Student: The target is an HTH merR-type domain-containing protein, and the binder is a nanobody.

Target sequence: MAENPANPENPADPENSAGPDIPQTSAANLDDEDFPAYTIGRAAELLGATPGFLRSLDEAQLITPQRSEGGHRRYSRYQLRLAARARELVDNGTSLEAACRIIILEDQLAEAQRINAELTASAEEG

Starting nanobody: QVQLQESGGGLVQAGGSLRLSCAASGSNVGYYSMGWYRQAPGKQREFVAISIAVGTKYAGSVKGRFTISRDNAKNTVYLQMNSLEPEDTAVYYCNVRFLGQEYWGQGTQVTVSA

Predicted complex (target, then binder):
């Protein structure tokens, strides 16, 4: 009972259709920045913010957390970094709506610049 | 957090057309940078096309033949591939980027016979 007879080298299977990998909730999940590890209360505590602030970011569509089976918001480390940035803007006098729009526009600009730089660099020297 | 499902690949003769689709599942909407990359056997994955908020960009090898479009209501991006050539044969991958996060689909095979 201690061992699983799973044989990754099963020649009867068409190797290209292995079953889905289900991430562990242990060390592998800690390495995944997108893993939704934090409840809204824990996330608010880490940010020094309120749960209401985090809900407002969801309403503004900057951060849309996954939901647990009970319907509770769960946040990833990546989402906490975005929330911290939004909080910084708000603390410096920017409205929440404007802060979210600024962050989104900055991302869109960075994407456009990245793609242009890649296309220009690869276009040629000829 | 975001899952991507590509479809529409297949076998087509040179000069033919295919339309790829990539549906994103998740709660985010129209802010995604959504695009397509491809990888031929033994080659590195290469950029094909991308739709960003302010427009579209294409690799030089596909410009004029491929058209990217999106339906934000369905969180779906499309790649219309016309005038296909054998060198377009590859696995085509959907790519989505938002706020420093990047997600990839599982890929769909496109094979163009001479």
């Amino acid at each position: 009972m201690a061992e699983n007879p799973a044989n990754p080298e099963n020649p009867a299977d068409p190797e290209n259709s292995a079953g889905p990998d289900i991430p562990q909730t242990s060390a592998a999940n800690l390495d995944d920045e997108d893993f939704p590890a934090y409840t809204i209360g824990r996330a608010a505590e880490l940010l020094g913010a309120t749960p209401g602030f985090l809900r407002s970011l969801d309403e503004a569509q900057l951060i849309t957390p996954q939901r647990s089976e009970g319907g509770h918001r769960r946040y990833s480390r990546y989402q906490l970094r975005l929330a911290a940035r939004a909080r910084e803007l708000v603390d410096n006098g920017t409205s929440l709506e404007a802060a979210c729009r600024i962050i989104i526009l900055e991302d869109q600009l960075a994407e456009a610049q990245r793609i242009n730089a890649e296309l220009t660099a690869s276009a040629e020297e000829g | 957090q975001v899952q991507l499902q590509e479809s529409g690949g297949g076998l087509v003769q040179a000069g033919g057309s295919l339309r790829l689709s990539c549906a994103a599942s998740g709660s985010n909407v129209g802010y995604y940078s959504m695009g397509w990359y491809r990888q031929a056997p033994g080659k590195q994955r290469e950029f094909v096309a991308i739709s960003i908020a302010v427009g579209t960009k294409y690799a030089g090898s596909v410009k004029g033949r491929f058209t990217i479009s999106r339906d934000n209501a369905k969180n779906t991006v499309y790649l219309q591939m016309n005038s296909l050539e054998p060198e377009d044969t590859a696995v085509y991958y959907c790519n989505v980027r938002f706020l420093g996060q990047e997600y990839w689909g599982q890929g769909t095979q496109v094979t163009v016979s001479a």

How does this design sit on the target?

Tutor: All structures and binding effects here are computed, not measured. Numbering is sequential along each chain, with no antibody scheme.

The nanobody lies along a target helix. Its Tyr31 and Phe98 touch target Ile104, its Ser33 and Arg97 meet Glu111, and its Phe47, Ile50, Ile52 and Lys57 cover the stretch from Ala112 to Leu119. In CDR3, Leu99 nestles among target Leu62, Leu82 and Ile103, with a backbone hydrogen bond to Asp107.

Student: Could you say whether Tyr31Thr/Leu99Asp in the nanobody is favourable for binding?

Tutor: No, it is predicted to be strongly unfavourable, so the start remains the running best. No reliable pose emerges. Burying aspartate's charge among the leucine's greasy neighbours is plausibly costly, but losing the tyrosine ring may matter too.

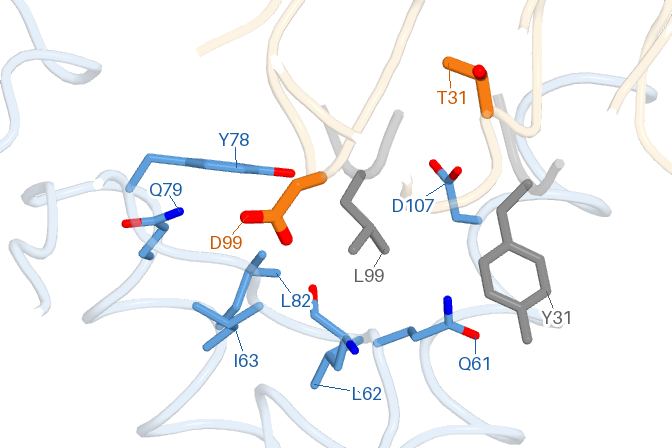
Leu99Asp and Tyr31Thr are overlaid on the earlier pose near target Leu62, Tyr78, Leu82 and Asp107, with old side chains gray, new ones orange and target residues blue. Only one of the repeated predictions is pictured each time, with dashes for its possible hydrogen bonds; only those that persist from model to model count as bonds in the text.

Student: So if I introduce Ile50Gly/Lys57Trp, does binding go down?

Tutor: No, predicted binding goes up, and this variant becomes the running best. Like the lysine, Trp57 touches target Ile115 and Leu119 and hydrogen-bonds to Asn116, but it also reaches Ala112. Gly50 gives up its contact with target Ile115, which binder Phe47 now touches. A broad ring probably suits this nonpolar helix face, though neither swap is tested alone.

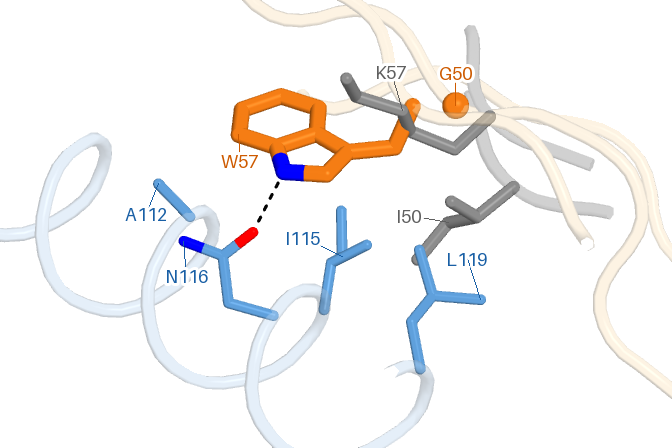
Lys57Trp and Ile50Gly are shown with target Ala112, Ile115, Asn116 and Leu119.

Student: Could Tyr31Met/Leu99Val weaken the interaction?

Tutor: Yes, it is predicted to weaken it, so neither swap is kept. Met31 still touches target Ile104 and adds a backbone hydrogen bond to Gln108, while Val99 keeps the leucine's partners. The contacts don't explain the decline, although the shorter valine may fill its space less well.

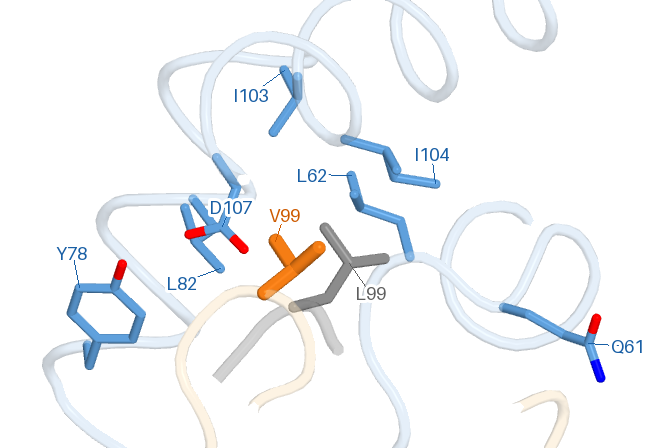
Leu99Val is shown among target Leu62, Leu82, Ile104 and Asp107.

Student: Is Ile52Pro a favourable change?

Tutor: No, it is modelled as unfavourable and is dropped. Binder Ile52 rests against target Gln108 and Ala112, whereas proline meets Ile115 instead. Its rigid ring may alter how CDR2 lies along the helix.

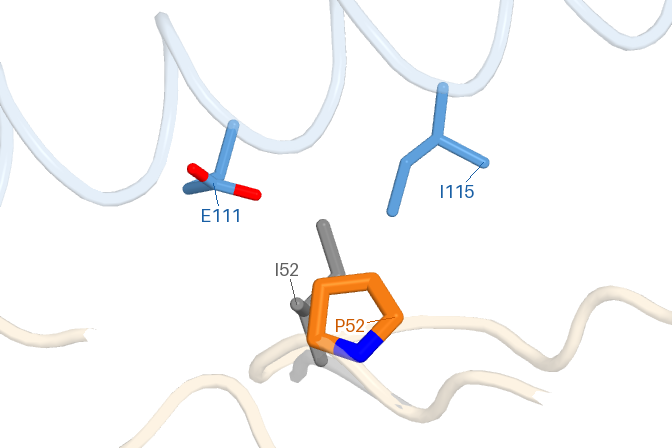
Ile52Pro is shown near target Glu111 and Ile115, with the old binder overlaid on the new pose.

Student: If I introduce Tyr31Asn/Leu99Met, does binding go down?

Tutor: No, it is expected to rise, giving a new running best. Asn31 keeps the contact with target Ile104 and hydrogen-bonds to the backbone of Gln61. Met99 trades target Leu62 and Ile104 for Tyr78 and Ile103, retaining Leu82 and Asp107. The new polar bond, methionine's longer reach or both could be responsible.

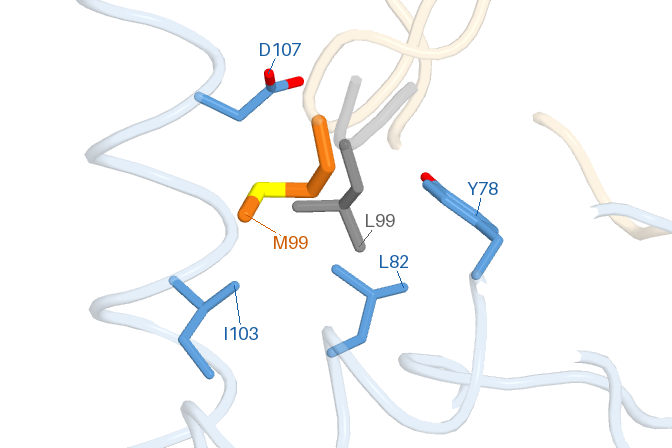
Leu99Met is shown with target Tyr78, Leu82, Ile103 and Asp107, with the old binder overlaid on the new pose.

Student: Could Arg97Pro weaken the interaction?

Tutor: Yes, the prediction is far weaker, so Arg97 stays. The arginine forms a salt bridge with target Glu111 and lies against Arg114 despite their like charges. With proline, no dependable pose is found. Losing the bridge is a likely cause, but proline could also distort CDR3.

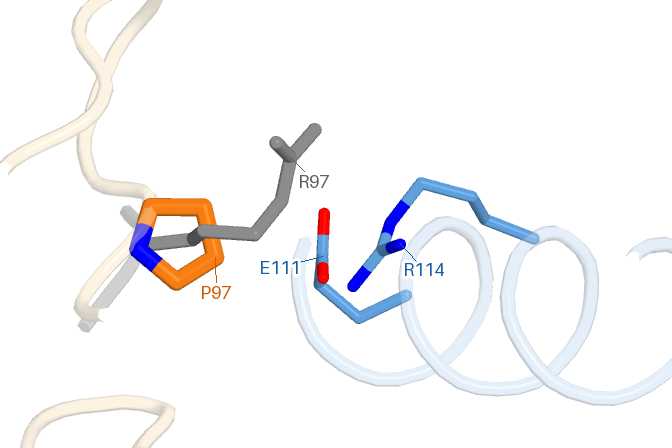
Arg97Pro is overlaid on the earlier pose beside target Glu111 and Arg114.

Student: Could you say whether Arg97Asp/Phe98Leu is favourable?

Tutor: No, it is computed to be strongly unfavourable and is discarded. Again the binder has no convincing placement. Aspartate would put a negative charge near target Glu111, while leucine removes the ring that touches target Leu62 and Ile104. This variant cannot separate the two effects.

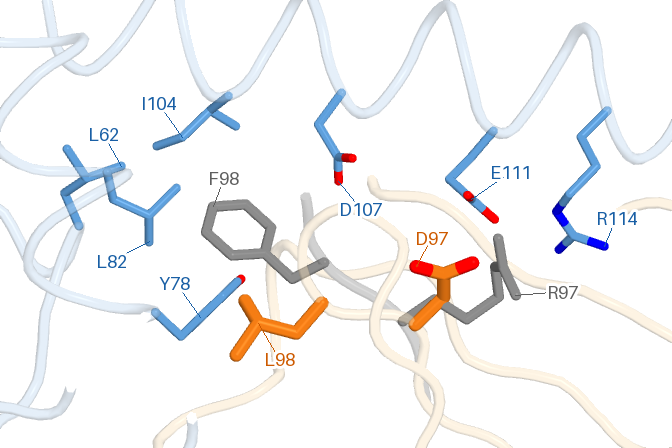
Phe98Leu and Arg97Asp are overlaid on the earlier pose near target Leu62, Tyr78, Ile104, Glu111 and Arg114.

Student: So with Tyr58Asn, does binding go down?

Tutor: No, predicted binding holds about steady, and the running best is unchanged. Either side chain only grazes target Leu119, which suggests that this position contributes little.

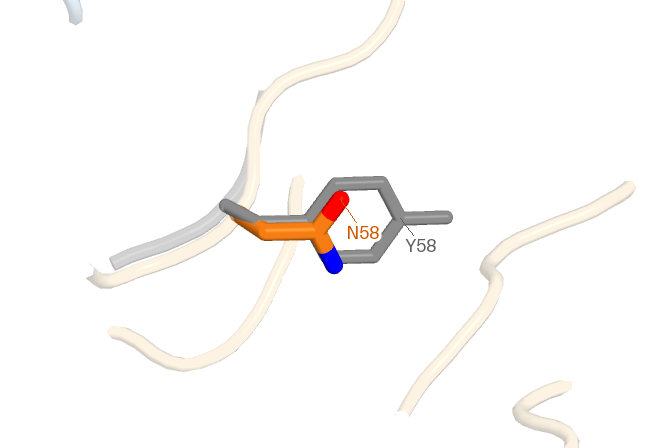
Tyr58Asn is shown with no target residue close enough to be drawn.

Student: Could Met99Phe weaken the interaction?

Tutor: Unlikely; it is predicted to strengthen it, and it joins the running best. Phe99 keeps target Tyr78, Leu82 and Ile103 as neighbours, along with the backbone bond to Asp107, and now reaches Arg85. Binder Gln1 also gains a backbone hydrogen bond to target Asp34. The large, flat ring probably fills this mostly hydrophobic site better than flexible methionine.

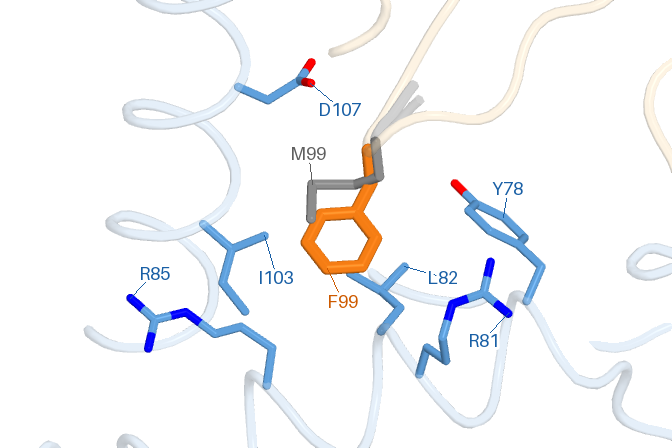
Met99Phe is shown among target Tyr78, Arg81, Leu82, Arg85, Ile103 and Asp107.

Student: Is Ile52Leu/Gln101Arg favourable for binding?

Tutor: It is predicted to be neutral and is not carried forward. Binder Gln101 touches target Tyr78, and arginine adds salt bridges to Glu33 and Asp34. Leu52 extends its contact from target Ala112 to Gln108 and Glu111. However, Arg101 approaches the target's positive Arg81, and binder Gln1 loses its hold on Asp34, so gains and losses may cancel.

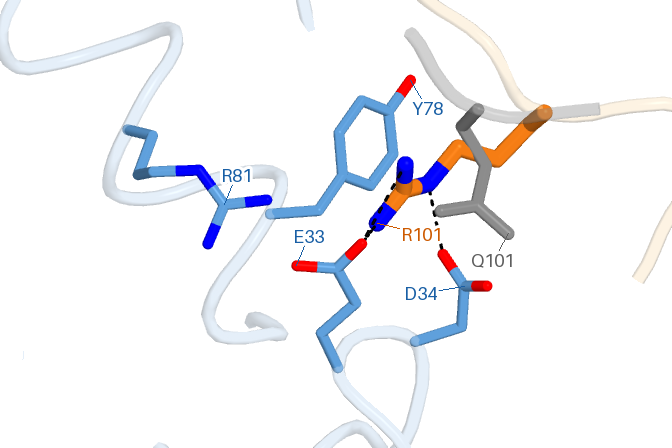
Gln101Arg is shown with target Glu33, Asp34, Tyr78 and Arg81.

Student: If I introduce Phe98Pro, does binding go down?

Tutor: Yes, modelled binding drops, so Phe98 stays. The phenylalanine presses against target Leu62, Leu82, Ile104 and Asp107, and its backbone hydrogen-bonds to Tyr78. Proline merely brushes Tyr78 and Asp107, presumably leaving the hydrophobic patch poorly covered.

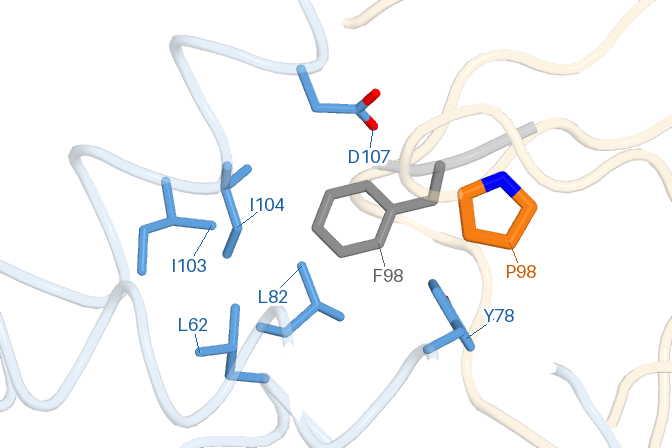
Phe98Pro is shown with target Leu62, Tyr78, Leu82, Ile104 and Asp107.

Student: Could Ile52Thr weaken the interaction?

Tutor: Yes, it is expected to, and the swap is left out. Threonine keeps the contact with target Ala112 and adds Glu111, but binder Gln1, Tyr37 and Phe98 lose hydrogen bonds while others form to target Gln108. A smaller, more polar side chain may shift the binder into a poorer fit.

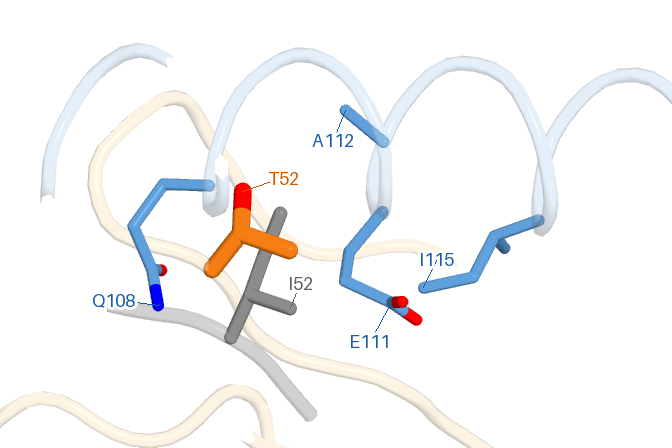
Ile52Thr is shown with target Gln108, Glu111, Ala112 and Ile115.

Student: Would Tyr103Val be a favourable change?

Tutor: No, the prediction is unfavourable, so the tyrosine stays. Binder Tyr103 lies against target Asp34 and hydrogen-bonds to it, while valine makes no lasting contact. Binder Gln1 loses Asp34 as well. Valine probably lacks both the reach and the hydroxyl to hold this target loop.

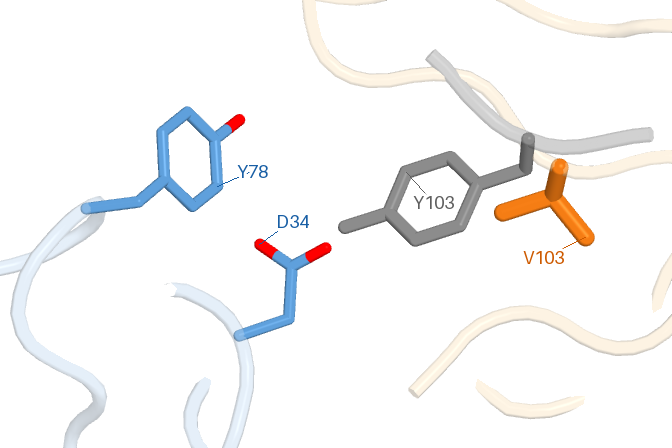
Tyr103Val is shown with target Asp34 and Tyr78.

Student: So if I introduce Ile52Leu alone, does binding go down?

Tutor: No, computed binding holds about steady, and the running best keeps Ile52. Leucine retains target Ala112 and adds Gln108 and Glu111 without evident benefit. Taken with proline and threonine, this suggests that the position prefers a sizeable aliphatic side chain.

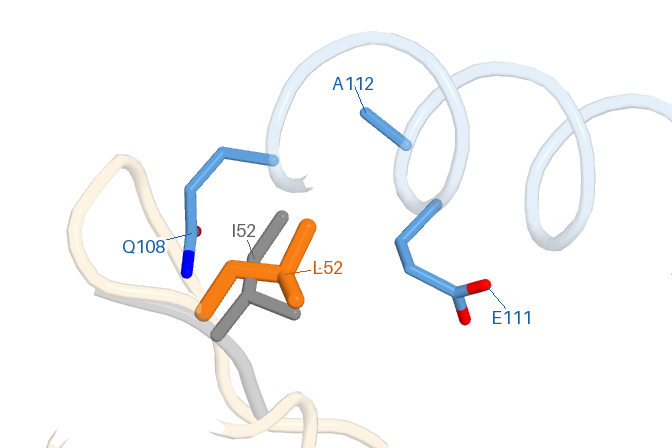
Ile52Leu is shown with target Gln108, Glu111 and Ala112.

Student: Could Val54Gly weaken the interaction?

Tutor: Unlikely; it is predicted to stay similar, and the swap is not adopted. Valine only skims target Gln108, and glycine has no consistent contact, so there seems little to lose.

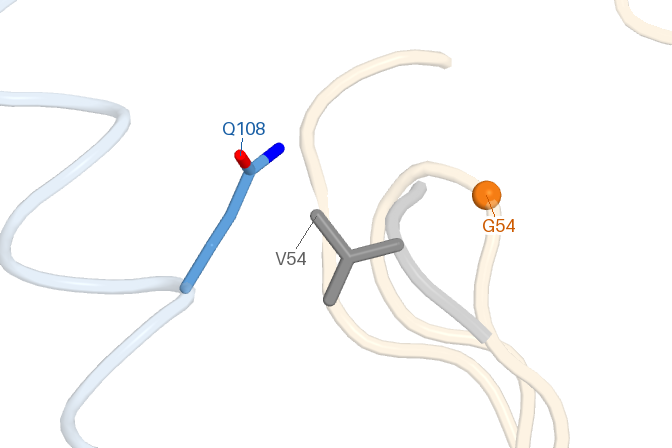
Val54Gly is shown beside target Gln108.

Student: Could you say whether Phe98Leu alone is favourable?

Tutor: No, it is predicted to be strongly unfavourable, and Phe98 is retained. Leucine loses the ring's contacts with target Leu62, Leu82 and Ile104 and scarcely reaches Asp107. Being hydrophobic is apparently not enough here, though the contacts don't explain why leucine fares worse than proline. This swap could also account for the Arg97Asp/Phe98Leu result, leaving aspartate's own effect unknown.

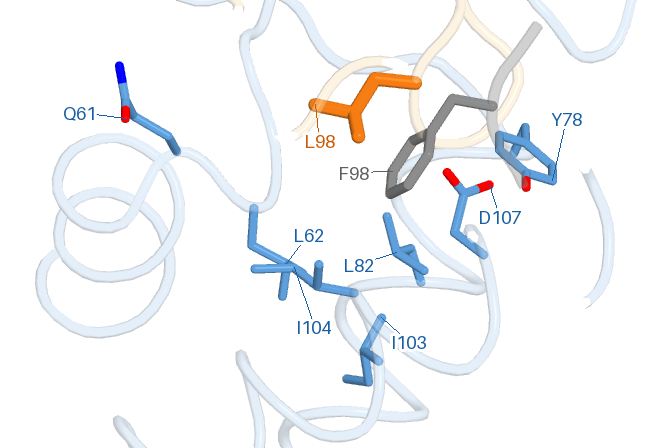
Phe98Leu is shown with target Leu62, Tyr78, Leu82, Ile104 and Asp107.

Student: Which design is best overall?

Tutor: The one carrying Tyr31Asn/Ile50Gly/Lys57Trp/Leu99Phe. It is predicted to be far better than the start, with moderate confidence in its modelled interface.

Final nanobody: QVQLQESGGGLVQAGGSLRLSCAASGSNVGNYSMGWYRQAPGKQREFVAGSIAVGTWYAGSVKGRFTISRDNAKNTVYLQMNSLEPEDTAVYYCNVRFFGQEYWGQGTQVTVSA

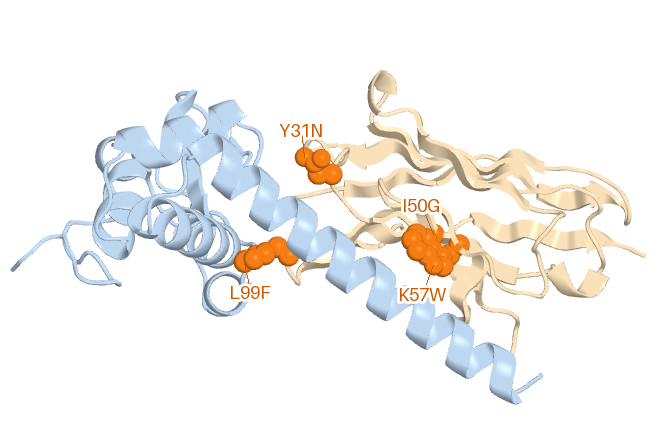
The whole final complex is shown with the target pale blue, the binder pale orange and the side chains that differ from the start as orange spheres.

Student: What does this target want from a binder?

Tutor: The predictions favour phenylalanines at binder positions 98 and 99, covering the patch formed by target Leu62, Tyr78, Leu82, Ile103 and Ile104. Along the helix, they favour binder Arg97 opposite target Glu111, isoleucine or leucine at 52 against target Ala112, and Trp57 over target Ile115 and Leu119. Binder Trp57 is supported only together with Gly50, and Asn31 only alongside a swap at 99. At the target's Asp34 loop, they favour the long, hydrogen-bonding binder Tyr103.

They argue against proline at binder positions 52, 97 or 98, threonine at 52, leucine at 98 and valine at 103, and less certainly against small or charged residues at 99. The swaps at peripheral positions 54 and 58, like the variant with added salt bridges from 101, bring no predicted gain.